Client: Which surface of the target does this minibinder cover?

Consultant: The target is a histidine kinase from Pseudomonadota, possibly just one domain of it. The binder covers a largely hydrophobic helical face and the adjoining loops, with charged residues around the rim. All structures and binding effects discussed here are computed, not measured.

Client: Here is the target sequence: MARILIADDDPLLRALLQHKLAAEDHQIFAAEHGGEVLDMVRNHAPDLIVLDAMMPVMDGFEVLRRLKAGASERDIPVIMLTALKREQDVVGGLQLGAADYLAKPFIPDELVQRIRRLLTTAQMEQGNVPSRRPG

And here is the 92-residue starting binder: SPILPGHPQVMFDLYREDEDGNPVVILRYLFRALENEEGKYRITSSVTPVDPEDGEPIEDQEEVLEEPEVPNTEAVVEHFLEFEDEVNRLRQ

Here is the predicted structure of the unmutated complex.
């Protein structure tokens, strides 16, 4: 079980992702515009953020920049999920600190798998998942 | 300005093996929904062949499968799930 924040102004996408990710036993929080994302991160302490670049109030690249400037917020993995698919947009998002970048339209099972991978990686970096380690 | 075909959010790929045994995407299914002025949604599901050389959909060969109108987002999600099930059956 993980706490996932979805930030996208499209109500259909939010409803679809809530359904697909709830089937994975995740708790879902949804932001309708970029301006509320930082407050929701503070209030809900998500383990992962799925973030659209093109949102009203504050675009997702600015949201990402602010998240990565924060002390604890910078450690939360962010997947950009957006219609912006040019190489410059992908590179820019990753350089700002996104953990992954997925273009719309997307394959829902692919997003689910990427979320699993990032959550597993975050657990290993915090030392919660047993692994083979030198002494 | 892009054509605004509604909110095309999801796709599914159907593949088969090529002559060398490598998986190659052959068809791309796309699910779209557009909200109208009344708050209802027009759903479009479509299939497009994929060019095996570059892996890109052949846009002028897109075939629309269904275009129902539904009253709300819950109904859209239900249609998405039915569409996903249908595509998954094709992978058999």

How do they meet?

Consultant: The binder's first strand forms backbone hydrogen bonds with target F106, while its V10, M11 and F12 lie along target P105 to P108. The binder's helix covers target L12, A15, L16 and H19, and its E84 forms a salt bridge with target K20. Each variant is built on, and compared with, the incumbent, meaning the best design so far.

Client: What does M11W, in the first strand, do?

Consultant: It is predicted to diminish binding sharply. Binder M11 rests against target P105, F106 and I107 and shares a backbone hydrogen bond with F106. With tryptophan, no reliable bound arrangement emerges, perhaps because the rigid double ring cannot fit beside the paired backbones.

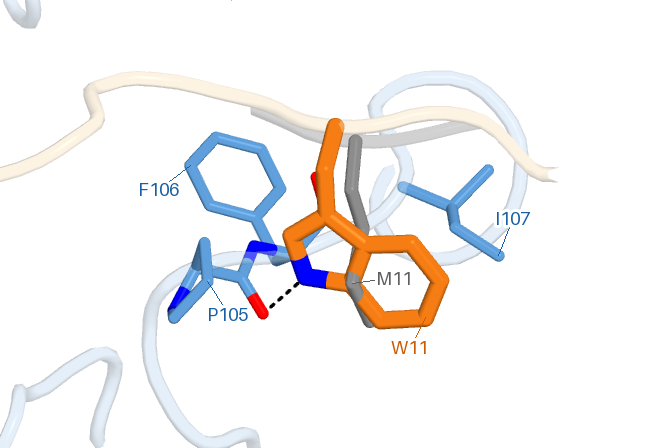
M11W is shown near target P105, F106 and I107, with the old side chain gray, the new one orange and target residues blue. The close-ups each come from a single predicted structure, whose polar contacts are dashed; some don't hold up in repeat predictions, and the text doesn't count them.

Client: And P8R/F12S, in the same strand?

Consultant: The modelled interaction gets weaker. Binder P8 only grazes target P105, whereas F12 lies against target P108. The variant cannot be placed with confidence. Losing a hydrophobic ring is a plausible cost, but the arginine may also contribute.

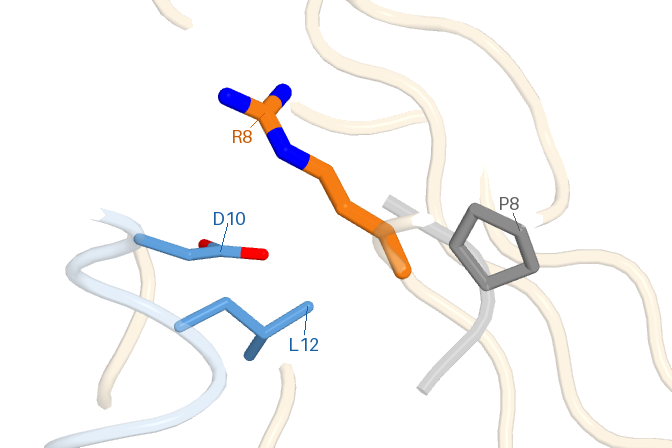
P8R appears with target D10 and L12.

Client: How does P8T/V76A fare?

Consultant: It is expected to enhance affinity greatly, and becomes the incumbent. Unlike the proline, binder T8 hydrogen-bonds to target D10 and nestles against target L12 and L13. Threonine's hydroxyl and methyl seem suited to this boundary between polar and nonpolar surface. In the helix, A76 touches target L12 as valine does, while binder L30 loses target P105. The new contacts point to T8, though neither replacement is tested alone.

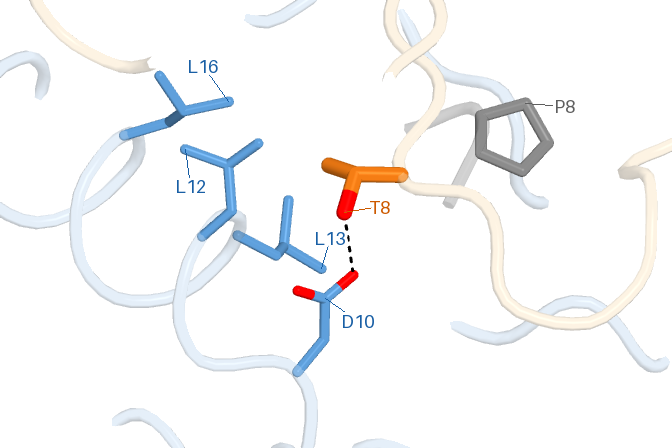
P8T is drawn with target D10, L12, L13 and L16.

Client: What about M11L?

Consultant: It is predicted to be neutral, so methionine stays. Leucine keeps target P105 and the backbone bond to F106, but gives up packing against F106 and I107. Those side-chain contacts appear dispensable here.

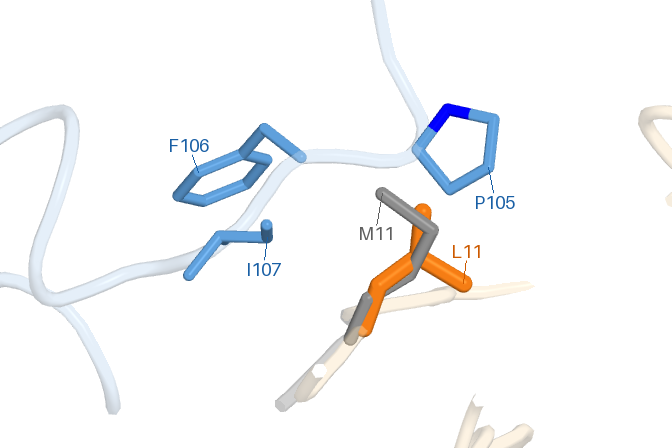
M11L is shown beside target P105, F106 and I107.

Client: What happens with F12W/E35F/F80R?

Consultant: The predicted effect is strongly negative. In the incumbent, F12 and helix residue F80 both meet target P108, F80 also covers target L16, and second-strand E35 skims target P11. The variant has no dependable docked structure. Putting arginine's charge on a hydrophobic patch could be costly, but the other replacements may share the blame.

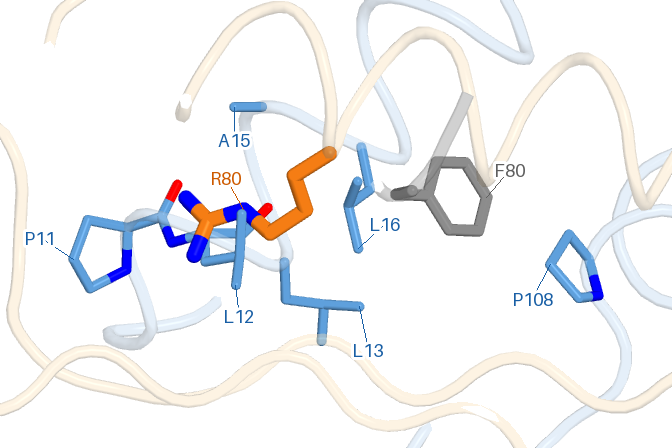
F80R is overlaid on the incumbent's pose, with target residues including L12, L16 and P108.

Client: And I3L/M11R?

Consultant: Predicted binding is essentially unchanged, and the incumbent stays. Binder I3, in a loop, touches target K104 and P105, whereas leucine finds no lasting contact. R11 retains target P105, I107 and the backbone bond to F106, so its flexible stem probably substitutes for methionine. Binder Q9 and L30 pick up target P105, while T8 loses its packing against target D10.

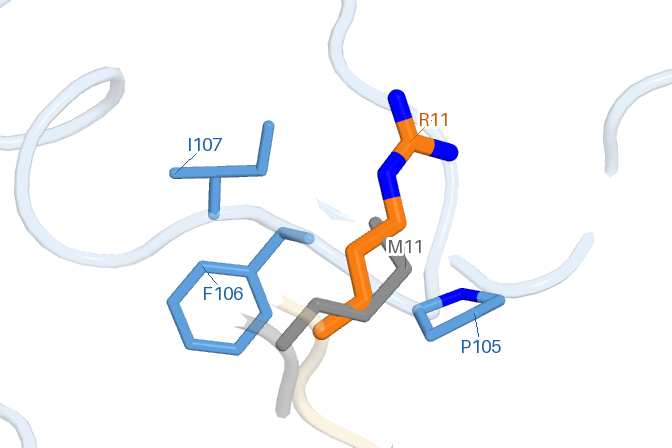
M11R appears with target P105, F106 and I107.

Client: What does T73F/E84W do in the helix?

Consultant: It is expected to reduce affinity substantially. Binder position 73 adds target P11 to its contact with L12. W84 lies against target L16, K20 and P108, but cannot make glutamate's salt bridge to K20. The binder also sits differently, suggesting that the larger rings, the lost charge or both disturb the original fit.

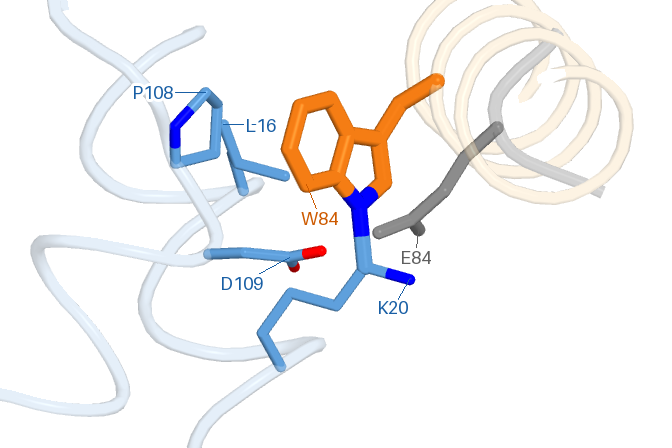
E84W is drawn with target L16, K20, P108 and D109.

Client: How about A33K, in the second strand?

Consultant: This replacement is predicted to be deleterious. Alanine hardly reaches target L12, while lysine leans on it and forms a salt bridge with target D10. Binder Q9 and L30 gain target P105, and Q9 gains a backbone bond to target F106. However, binder T8 stops packing against D10. Lysine may compete for that spot, though the contacts do not clearly explain the result.

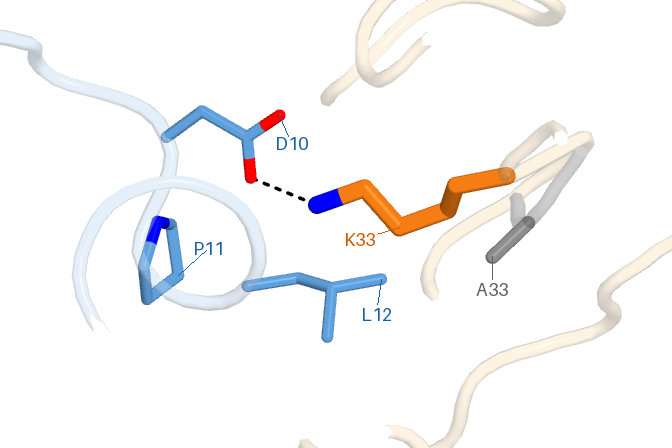
A33K is shown near target D10, P11 and L12.

Client: What comes of V10W/T73K?

Consultant: The modelled interaction gets much weaker. Binder V10 touches target F106 and P108, and tryptophan extends to target L13 and L16 as well. Yet binder M11 loses its packing against F106, and K73 only brushes target L12, where threonine sits snugly. Crowding of the strand or poorer coverage of L12 could be responsible.

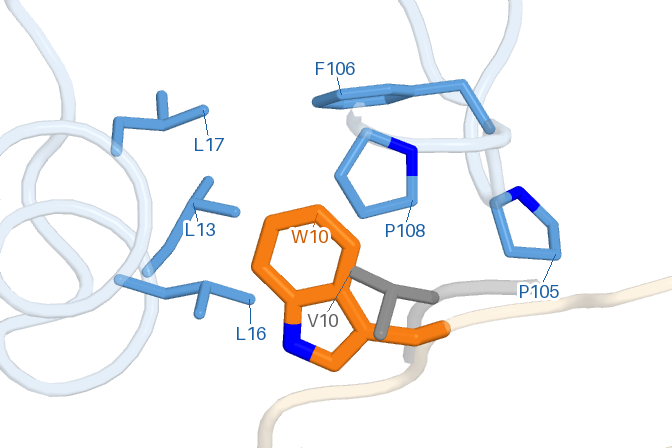
V10W appears with target residues including L13, L16, F106 and P108.

Client: And H7E, in the first strand?

Consultant: It is predicted to boost binding and is carried forward. Both histidine and glutamate make only glancing contact with target D10, and binder V10 loses target F106, so the contacts leave this gain unexplained.

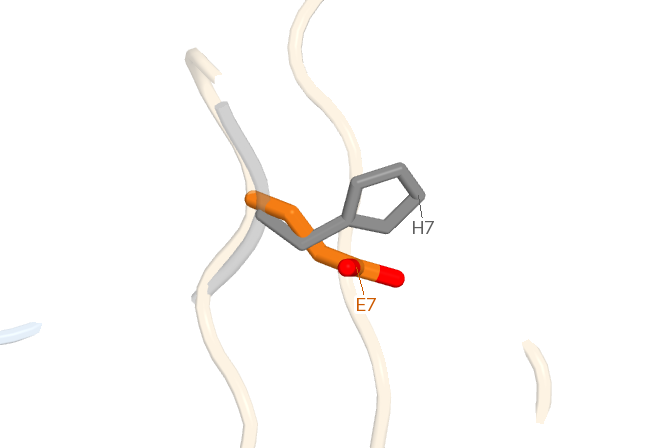
H7E is shown with no target residue close enough to draw.

Client: How does T8N/D13I/F80V compare?

Consultant: A large reduction in affinity is expected. Binder N8 still touches target D10, but lacks threonine's hydrogen bond and its contacts with target L12 and L13. V80 keeps target L16 but no longer reaches P108, and binder I3 loses target K104. I13 sits closer against target I107 than aspartate does, which apparently cannot offset the losses.

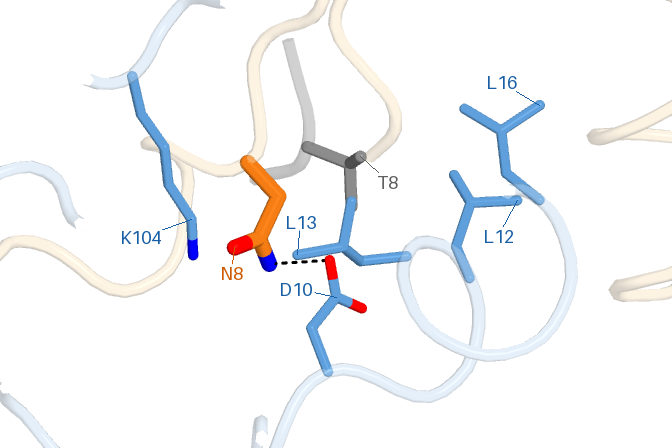
T8N is drawn with target D10, L12, L13, L16 and K104.

Client: What does M11L do now that E7 is present?

Consultant: Again the predicted effect is neutral, and the incumbent keeps methionine. As before, leucine preserves target P105 and the backbone bond to F106 while shedding the packing against F106 and I107.

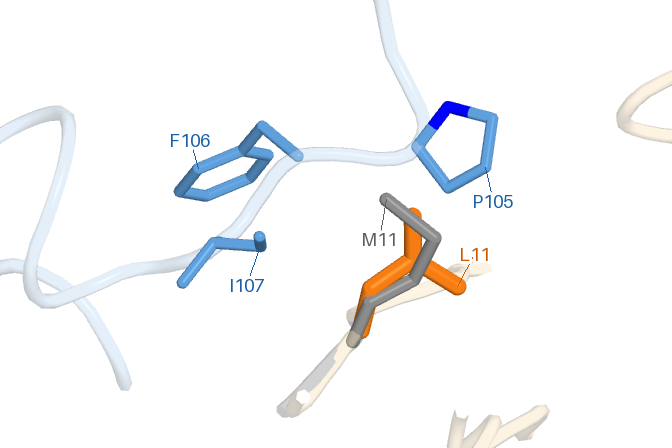
M11L appears beside target P105, F106 and I107.

Client: And together with its neighbours, as V10L/M11L/F12L?

Consultant: The modelled interaction gets stronger, making this the incumbent. Binder position 10 trades target P108 for L16 and F106. L11 holds target P105 and F106, backbone bond included, while position 12 leaves target P108 and just grazes I107. Binder V77 gains target L12, and T8 loses target L13. Since M11L alone is predicted to be neutral, a reasonable inference is that L10 helps by spanning the target's helix and loop, but no variant isolates it.

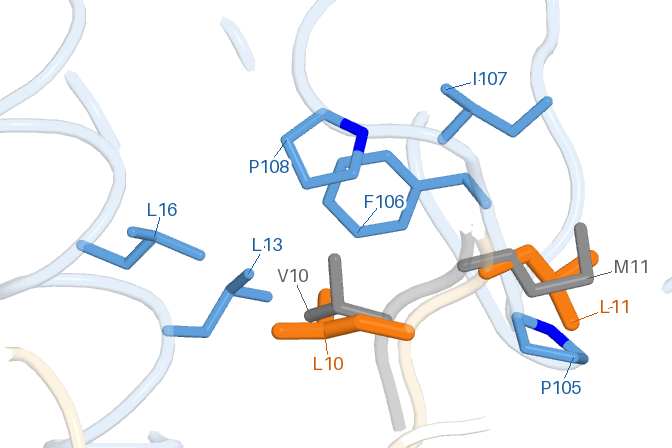
M11L and V10L are shown with target L13, L16 and P105 through P108.

Client: What about L11F/A76L/L81V?

Consultant: It is predicted to be highly deleterious. Binder F11 keeps target P105 and the backbone bond, but stops packing against F106. Positions 76 and 81 still meet target L12 and H19, respectively. Elsewhere, binder Y41 and T73 lose target L12 and binder L10 loses target L16, despite new contacts with target P11, L13 and P108. The larger residues at 11 and 76 may displace their neighbours.

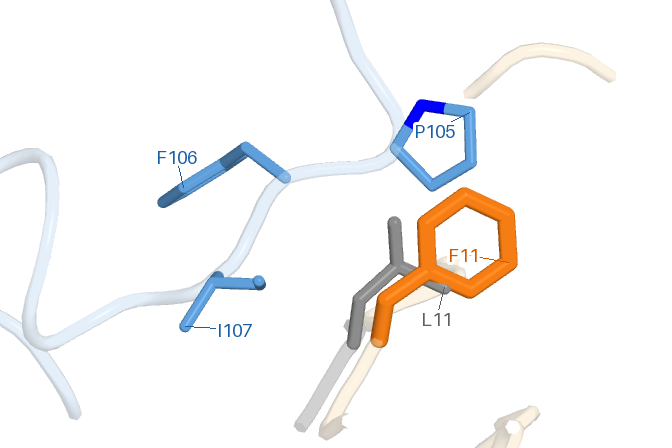
L11F is drawn with target P105, F106 and I107.

Client: What is the effect of D13E/Y15L/V25P?

Consultant: Expected affinity stays about level, so these are not kept. Binder E13 touches target I107 just as aspartate does, and L11 gains that contact too. Strand positions 15 and 25 have no persistent target contact before or after, which may explain their tolerance.

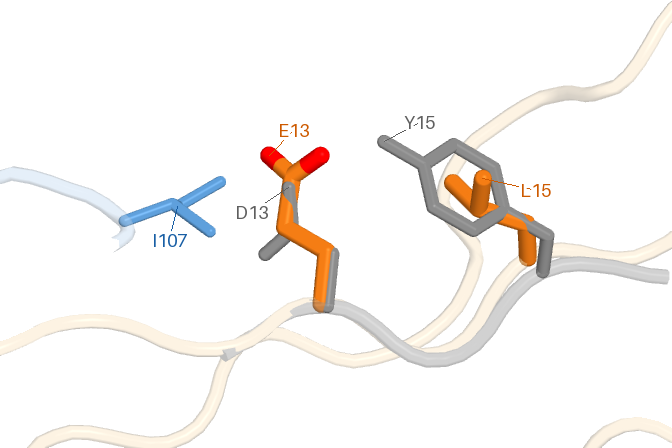
D13E and Y15L appear with target I107.

Client: And Q9N/A33I?

Consultant: The pair is predicted to diminish binding. Binder N9 keeps glutamine's contact with target P105. I33 presses on target L12, which alanine scarcely reaches, but binder V77 loses that same residue. As with lysine, a larger side chain at 33 may gain contact at another position's expense, although N9 could also matter.

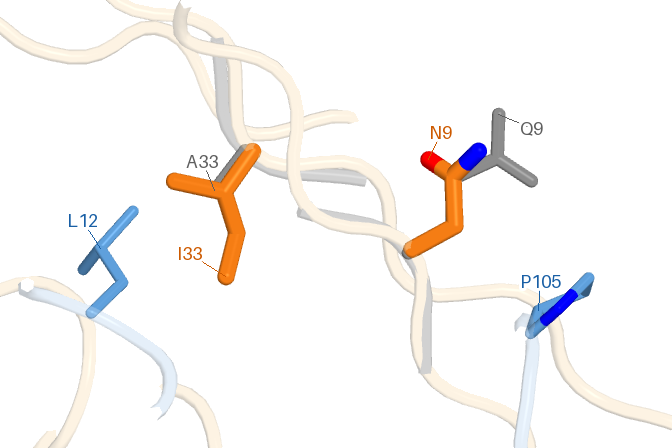
Q9N and A33I are shown with target L12 and P105.

Client: Which design ranks highest overall?

Consultant: The one carrying H7E/P8T/V10L/M11L/F12L/V76A. It is predicted to bind far more strongly than the start, with a confidently modelled interface. Its sequence is: SPILPGETQLLLDLYREDEDGNPVVILRYLFRALENEEGKYRITSSVTPVDPEDGEPIEDQEEVLEEPEVPNTEAAVEHFLEFEDEVNRLRQ

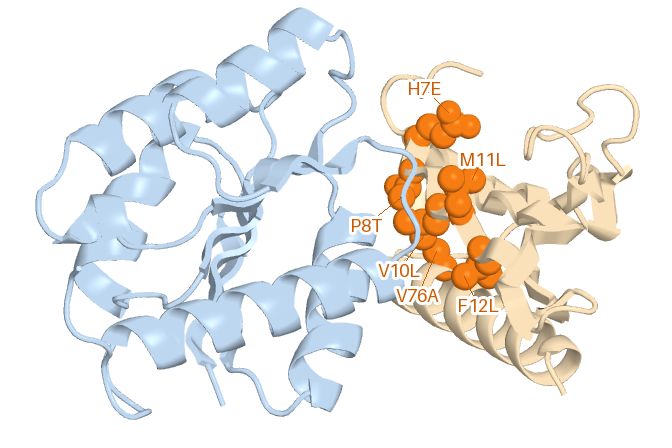
The whole final complex is shown with the target pale blue, the binder pale orange and side chains that differ from the start as orange spheres.

Client: So what does this target want from a binder?

Consultant: The predictions favor a strand whose backbone pairs with target F106, with threonine at binder position 8 beside target D10 and L12, and leucine at 10 bridging target L16 and F106. Position 11 accepts methionine, leucine or arginine, and glutamate is preferred to histidine at 7 for unclear reasons. Along the binder's helix, they favor modest side chains, T73, A76 and V77, around target L12, then F80 across target L16 and P108, L81 against target H19, and E84 paired with target K20.

They disfavor tryptophan at binder position 11 and lysine at 33. With less certainty, because the replacements come in groups, they also argue against rings at 10 or 11, bulk at 33, 73 or 76, and giving up T8, F80 or E84. In these models, added contacts often fail to help when they displace existing ones.